A proline sits where a helix of the target, a YbaB/EbfC family nucleoid-associated protein from Actinomycetes, gives way to a long loop. Three side chains of the starting 64-residue minibinder gather around it. All structures and binding outcomes here are computed predictions, with no experiment behind them.

Target: MARADAAMVVDYERMAEQVRAVQREIAGISETSESDDGLIAATVDARGELVDLRLDPRIFRQPDSSALAAEVLHVYRDAREAAQCRAFEASAALLPRGATRAGTDLDFDPALHELDRLSRARGEDR

Starting binder: SLSEEDKDWLMKNHFYLLILEHAQKKLFAKIENGTATDAEKEKYRRVSRNIEKTKERIEEIESQ

Here is the predicted structure of the unmutated complex.
Amino acid sequence: MARADAAMVVDYERMAEQVRAVQREIAGISETSESDDGLIAATVDARGELVDLRLDPRIFRQPDSSALAAEVLHVYRDAREAAQCRAFEASAALLPRGATRAGTDLDFDPALHELDRLSRARGEDR
Amino acid sequence: SLSEEDKDWLMKNHFYLLILEHAQKKLFAKIENGTATDAEKEKYRRVSRNIEKTKERIEEIESQ
Repeated sequence: MARADAAMVVDYERMAEQVRAVQREIAGISETSESDDGLIAATVDARGELVDLRLDPRIFRQPDSSALAAEVLHVYRDAREAAQCRAFEASAALLPRGATRAGTDLDFDPALHELDRLSRARGEDR
Repeated sequence: SLSEEDKDWLMKNHFYLLILEHAQKKLFAKIENGTATDAEKEKYRRVSRNIEKTKERIEEIESQ
């Protein structure tokens, strides 16, 4: 009981450093998926944002806008899922065993701000 | 005294708690405003249980 006191104090600075490193890794994630014929490609980042969409001019030879929209959505969803899987894999190093993707919000900024505040509150000499 | 593995586990649980508490705040605001879906209300309950469990895990290690 008494022996756990000093060793149990969390090093908020080190934790914030590790979070920032993972956050930088996640910020570099993007995934590109292509349609089967390669005429449509979507690139999505770890936040689920569509950051690039390539449409080959040959798609306009068959001007079916409903089919095009459906294929764009399909390609986007594939890229989004891949990017989110990579982001969760990168974040797993920060989470305890048993943490789930469904229960985890990968927006680390609020947690980082709190870690920084806690670190400053303990920045006095010990 | 805690091993390096125990310290690492404790650090991860403290970080997880911060994430869960932020998610809980966001969901609670929607519940208060009357804009939460049924799925968001259920997620709020699940997040709240995970917060309690995570706090218990932290307390068990810190009390050794």

That proline is Pro96, and like every residue numbered above 64, it belongs to the target. The binder's first helix meets it with Lys12, Asn13 and Tyr16, while binder Phe15 lies among target Met15, Val19, Leu94, Leu95, Phe108, Ala111 and Leu115. Each design is made from, and compared with, the best so far, called the parent sequence.

## Design 1: Near the amino terminus

Together, S1D, L2V and M11V are predicted to be neutral and are not kept. Binder positions 1 and 2 have little or no contact either way. In the first helix, Val11 preserves methionine's packing against target Met15 and adds target Asp11, without evident benefit.

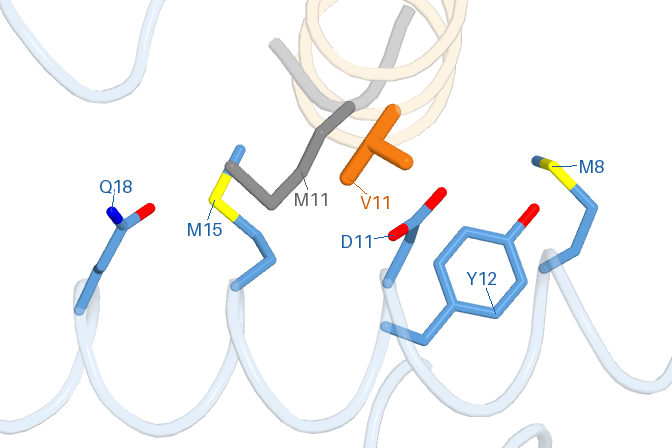
M11V beside target Asp11 and Met15, with the old side chain gray, the new one orange and target residues blue. Each close-up shows one of several predicted models, with close polar atoms joined by dashes; only those that persist from model to model count as bonds in the text.

## Design 2: Positions 16 and 61

With Y16R and I61M, predicted binding is much weaker, and no reliable pose emerges. Binder Ile61 has no regular partner, whereas Tyr16 rests against Pro96 and Ala99. Trading that ring for a flexible, charged chain is the likelier cause.

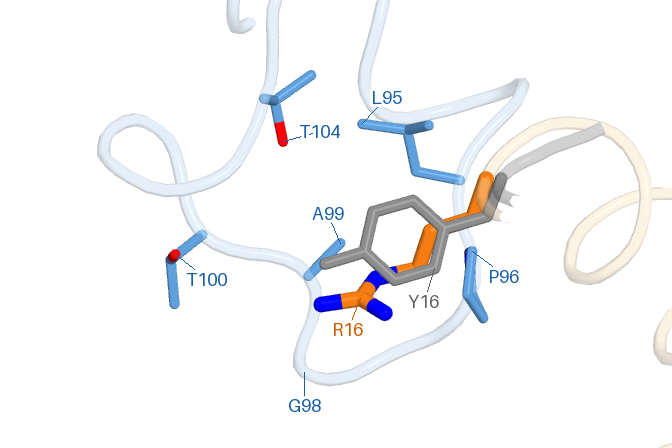
Y16R laid onto the earlier pose, near target Pro96 and Ala99.

## Design 3: Positions 9 and 43

W9E and K43R bring a predicted gain and enter the parent sequence. On the binder's second helix, Lys43 only grazes Ala102, but arginine hydrogen-bonds to its backbone. Neither residue at position 9 makes lasting contact here. Arginine's longer reach may help, though the changes are not tested separately.

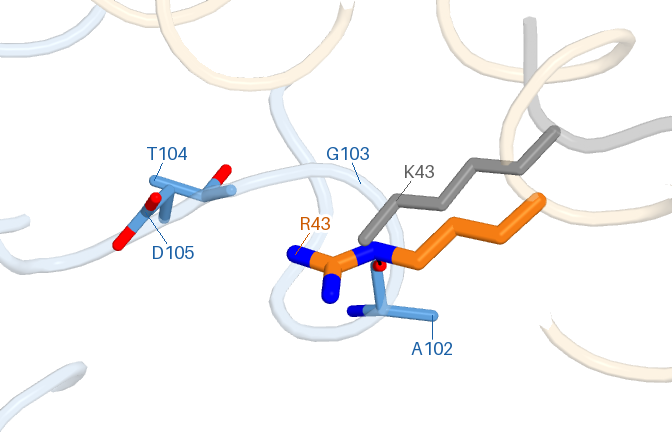
K43R beside the target loop from Ala102 to Asp105.

## Design 4: Positions 16 and 47

The design with Y16W and V47I is predicted to bind more weakly. Tryptophan keeps Pro96 and Ala99 and adds Leu95 and Thr104, but binder Ile19 leaves Asp105 and position 47 loses its faint contact with Gly103. The larger ring may disturb its neighbours in this setting.

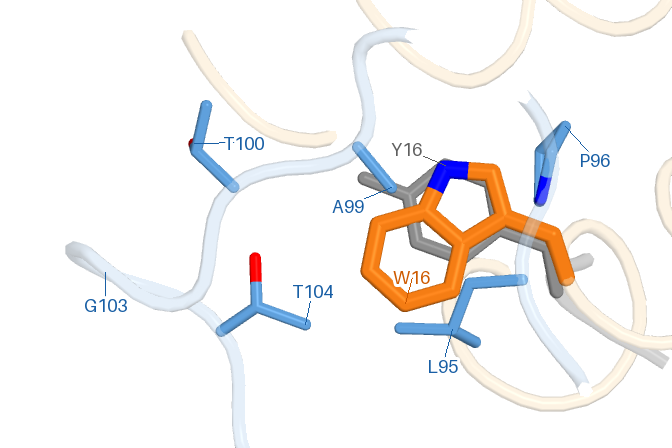
Y16W among target Leu95, Pro96, Ala99 and Thr104.

## Design 5: Positions 15 and 18

F15M with L18W leaves predicted binding about the same, so the parent sequence stands. Of phenylalanine's hydrophobic partners, methionine retains only target Met15 and Ala111. Tryptophan keeps leucine's contacts with Ala111, Glu114 and Leu115 and extends to Leu118, while binder Glu9 picks up Pro96 and Arg97. These additions may offset the emptier pocket.

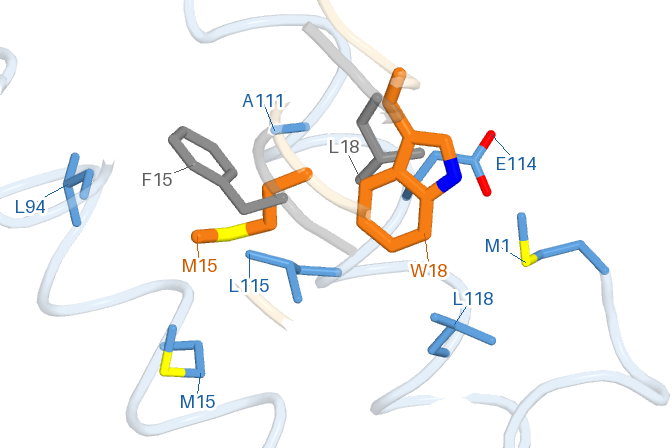
F15M and L18W with target Met15, Ala111, Leu115 and Leu118.

## Design 6: Positions 11 and 16

Pairing M11L with Y16W gives a predicted loss. Leucine adds target Asp11 and Tyr12 to methionine's contact, and tryptophan adds Leu95. Binder Ile19 again leaves Asp105, as in design 4, which casts suspicion on the shared tryptophan.

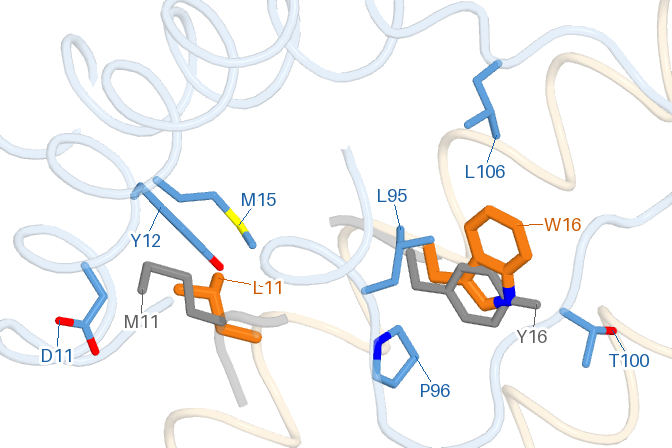
M11L and Y16W with target Tyr12, Met15, Leu95 and Pro96.

## Design 7: Positions 12, 15, 16 and 63

K12L, F15W, Y16K and S63V are predicted to be strongly deleterious, leaving no dependable placement. Binder Ser63 has no stable contact, but Lys12 lies along Leu94, Leu95 and Pro96, near both aromatic residues. Crowding at 15, losing the ring at 16 or shortening 12 could each contribute.

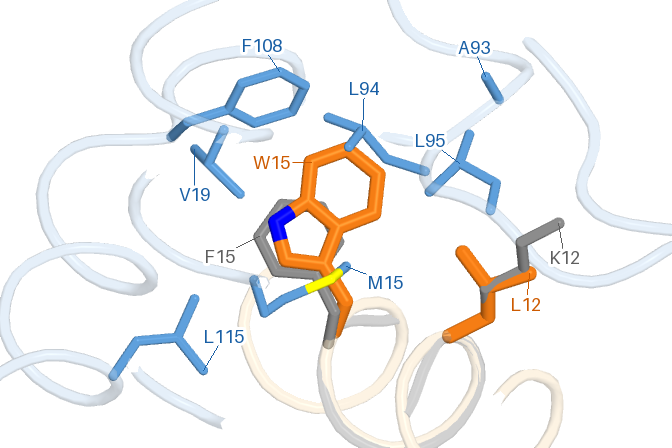
F15W and K12L laid onto the earlier pose, near target Ala93, Leu94 and Phe108.

## Design 8: Positions 2, 15, 18 and 23

A large predicted loss follows L2T, F15H, L18A and A23V, and the pose is uncertain. Binder Leu2 and Ala23 offer little contact to lose. More plausibly, polar histidine suits phenylalanine's greasy pocket poorly, and alanine cannot cover the target helix at Ala111 as leucine does.

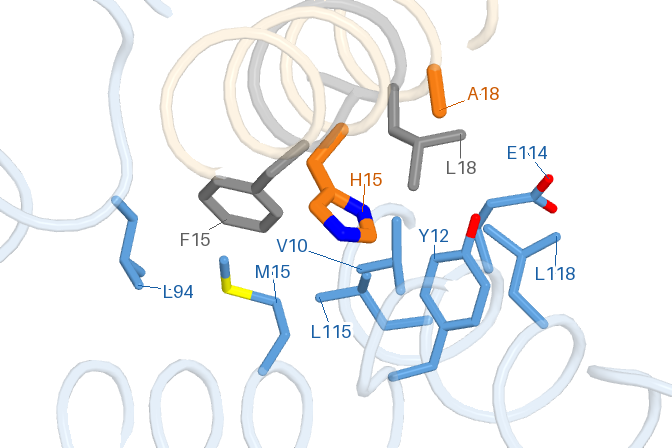
F15H and L18A with target Met15, Leu94, Glu114 and Leu115.

## Design 9: Positions 15 and 26

Predicted binding is weaker with F15L and K26M. The smaller leucine holds target Met15, Val19 and Leu94 but gives up Leu95, Phe108, Ala111 and Leu115. Uncharged methionine also forfeits the salt bridge from binder Lys26 to Asp105. Either loss could matter.

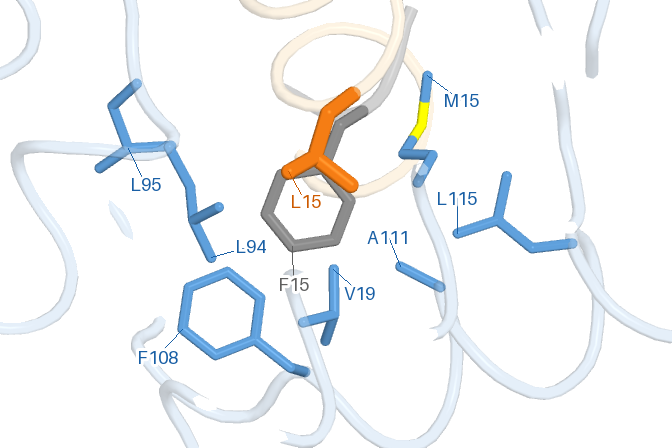
F15L among target Met15, Val19, Leu94, Phe108 and Leu115.

## Design 10: Positions 11, 19, 47 and 57

M11L, I19T, V47I and R57K are predicted to be beneficial, and all carry forward. Binder Leu11 spreads from target Met15 onto target Asp11 and Tyr12, while the smaller Thr19 keeps Phe108 and releases Asp105. Binder Ile47 and Lys57 have no regular partners here. Elsewhere, binder Glu9 gains Pro96 and the Arg97 backbone, while Lys26 loses its bridge to Asp105. These mixed contacts single out no cause.

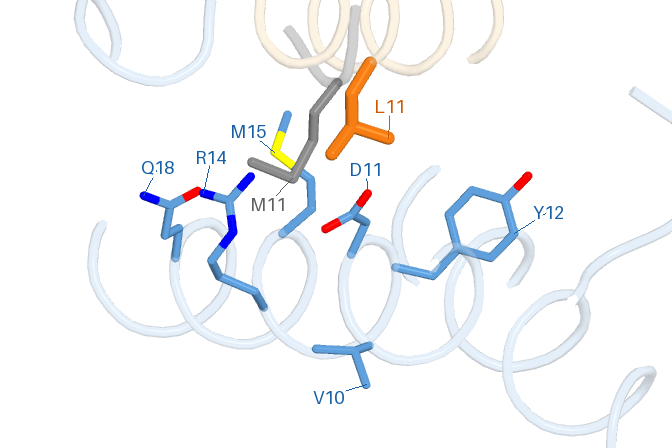
M11L beside target Asp11, Tyr12 and Met15.

## Design 11: Positions 10, 16, 26 and 43

With L10G, Y16H, K26R and R43F, the binder is predicted to bind far more weakly and cannot be placed reliably. In the parent sequence, Tyr16 now hydrogen-bonds to Thr104 and the Gly103 backbone, Lys26 pairs with Asp107, and Arg43 with Asp105. Histidine probably falls short of those hydrogen bonds, phenylalanine cannot form a salt bridge, and glycine may loosen the first helix.

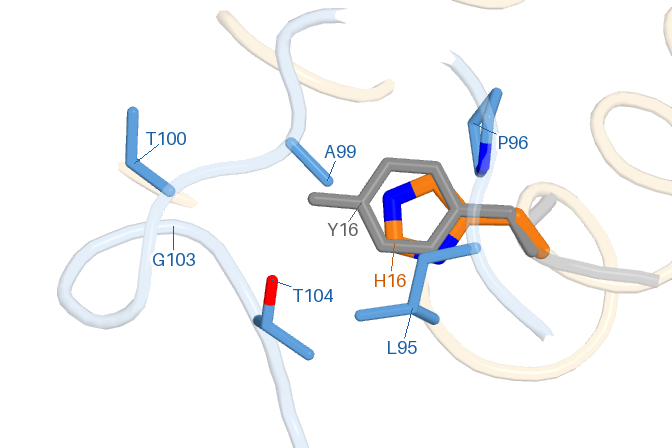
Y16H laid onto the earlier pose, near target Pro96, Gly103 and Thr104.

## Design 12: Positions 13 and 16

N13S and Y16W make predicted binding stronger and join the parent sequence. Serine eases away from Pro96, while tryptophan gives up tyrosine's hydrogen bonds, keeps its packing and adds Leu106. The pose shifts: binder His22 hydrogen-bonds to Asp107, and Lys26 replaces Arg43 as the partner of Asp105.

Tryptophan accompanies predicted losses in designs 4 and 6, so context appears to matter. The smaller binder neighbours Ser13 and Thr19 may now give it room.

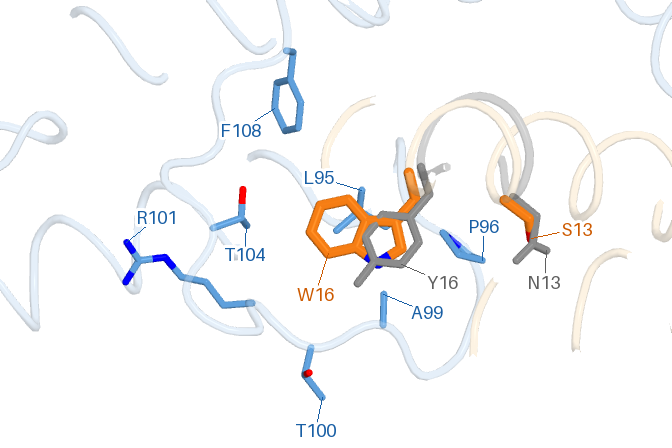
Y16W and N13S with target Leu95, Pro96, Ala99 and Thr104.

## Design 13: Positions 9 and 12

E9A and K12I produce a large predicted loss. Binder Glu9 had packed against Pro96 and held Arg97 by a salt bridge and a backbone hydrogen bond. Binder Lys12 had run along Leu94 to Pro96, hydrogen-bonding to the Ala93 backbone. Neither new side chain can make such polar links, and the binder docks differently, with Ile12 on target Val22 and Gln23. The original pair may fix its orientation.

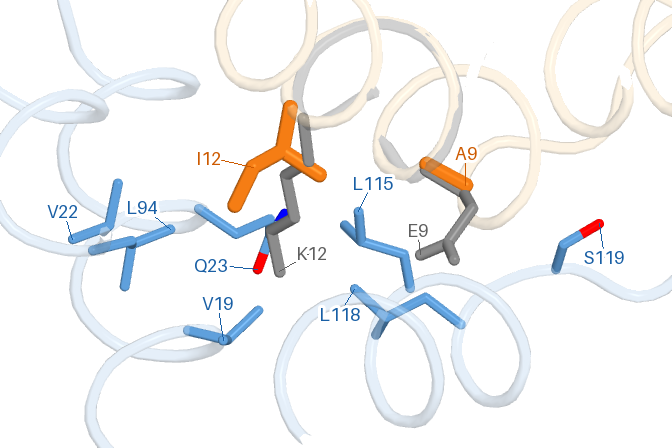
K12I and E9A, with the old binder laid onto the new pose, near target Val22, Gln23 and Leu118.

## Design 14: Positions 9 and 53

Predicted binding is far weaker with E9F and K53Y. Phenylalanine keeps Pro96 but abandons Arg97, and tyrosine loses lysine's light touch on Gly98. As the pose shifts, binder Trp16 leaves Leu106 and His22 leaves Asp107. Alongside design 13, this suggests that glutamate's grip on Arg97 matters.

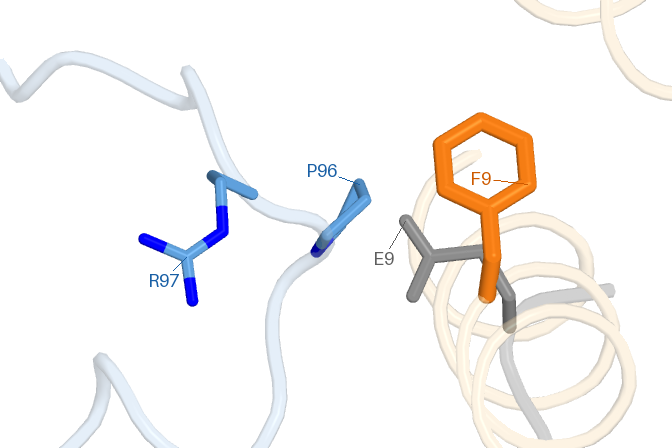
E9F beside target Pro96 and Arg97.

## Design 15: Positions 24, 46 and 47

The design carrying Q24E, R46A and I47L is predicted to bind more tightly and becomes the parent sequence. Binder position 24 stays out of contact. Ala46 settles against Ala102, which arginine only brushed, and Leu47 keeps Gly103 while leaving Ala102. Binder Asn50 gains hydrogen bonds to the backbone of Thr100 and Ala102, and Lys53 to that of Gly98. Removing arginine's bulk may let the second helix fit the loop more closely.

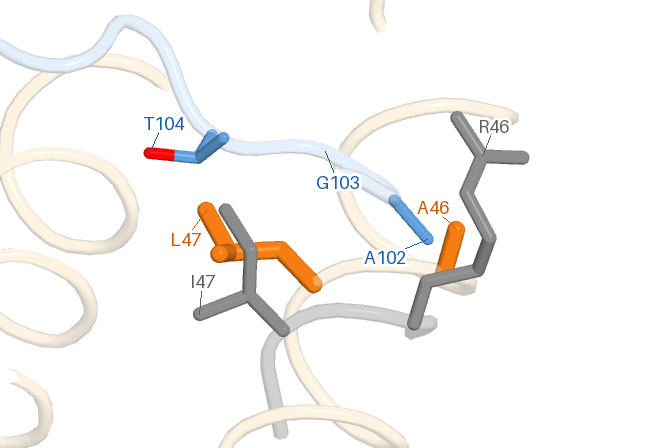
R46A and I47L beside target Ala102, Gly103 and Thr104.

## Design 16: Positions 2, 18, 23 and 57

L2A, L18M, A23K and K57R are predicted to be strongly deleterious. Contacts at binder positions 2 and 18 are unchanged. Lys23 gains a salt bridge to Asp105 as Lys26 loses its own, suggesting competition. Arg57 drops lysine's contacts with Pro96 and the Arg97 backbone, and binder Glu9 loses its bridge to Arg97. Disruption at either end of the loop could be responsible.

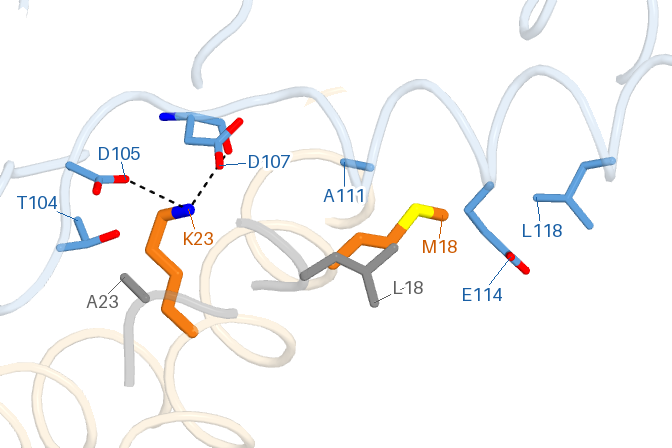
L18M and A23K with target Asp105, Asp107, Ala111 and Glu114.

## What the target wants

Design 15 is the best overall, with far stronger predicted binding than the start and a confidently modelled interface. It carries W9E, M11L, N13S, Y16W, I19T, Q24E, K43R, R46A, V47L and R57K.

Final binder: SLSEEDKDELLKSHFWLLTLEHAEKKLFAKIENGTATDAEKERYRALSRNIEKTKEKIEEIESQ

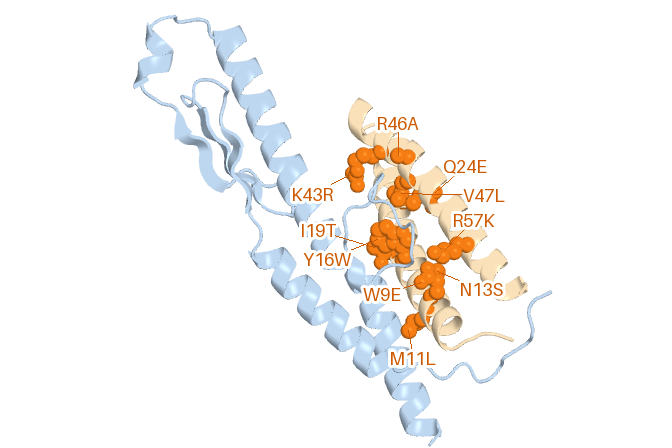
The final complex, with the target pale blue, the binder pale orange and side chains that differ from the start as orange spheres.

Because the changes come in groups, preferences at single positions are inferences. The predictions favor an aromatic core on the binder's first helix: Phe15 in the pocket between target helices, and Trp16 against Leu95, Pro96 and Leu106, with small neighbours at 13 and 19. Binder Leu11 and Leu18 extend this hydrophobic face.

Around it, they favor complementary charges, with binder Glu9 at Arg97 and Lys26 at Asp105 and Asp107. They also favor hydrogen-bond donors to the target backbone at binder Lys12, Arg43, Asn50, Lys53 and Lys57, and a small residue at 46. They disfavor designs that put charged residues at 16, place histidine at 15 or 16, turn 9, 12 or 26 nonpolar, or add a rival lysine at 23.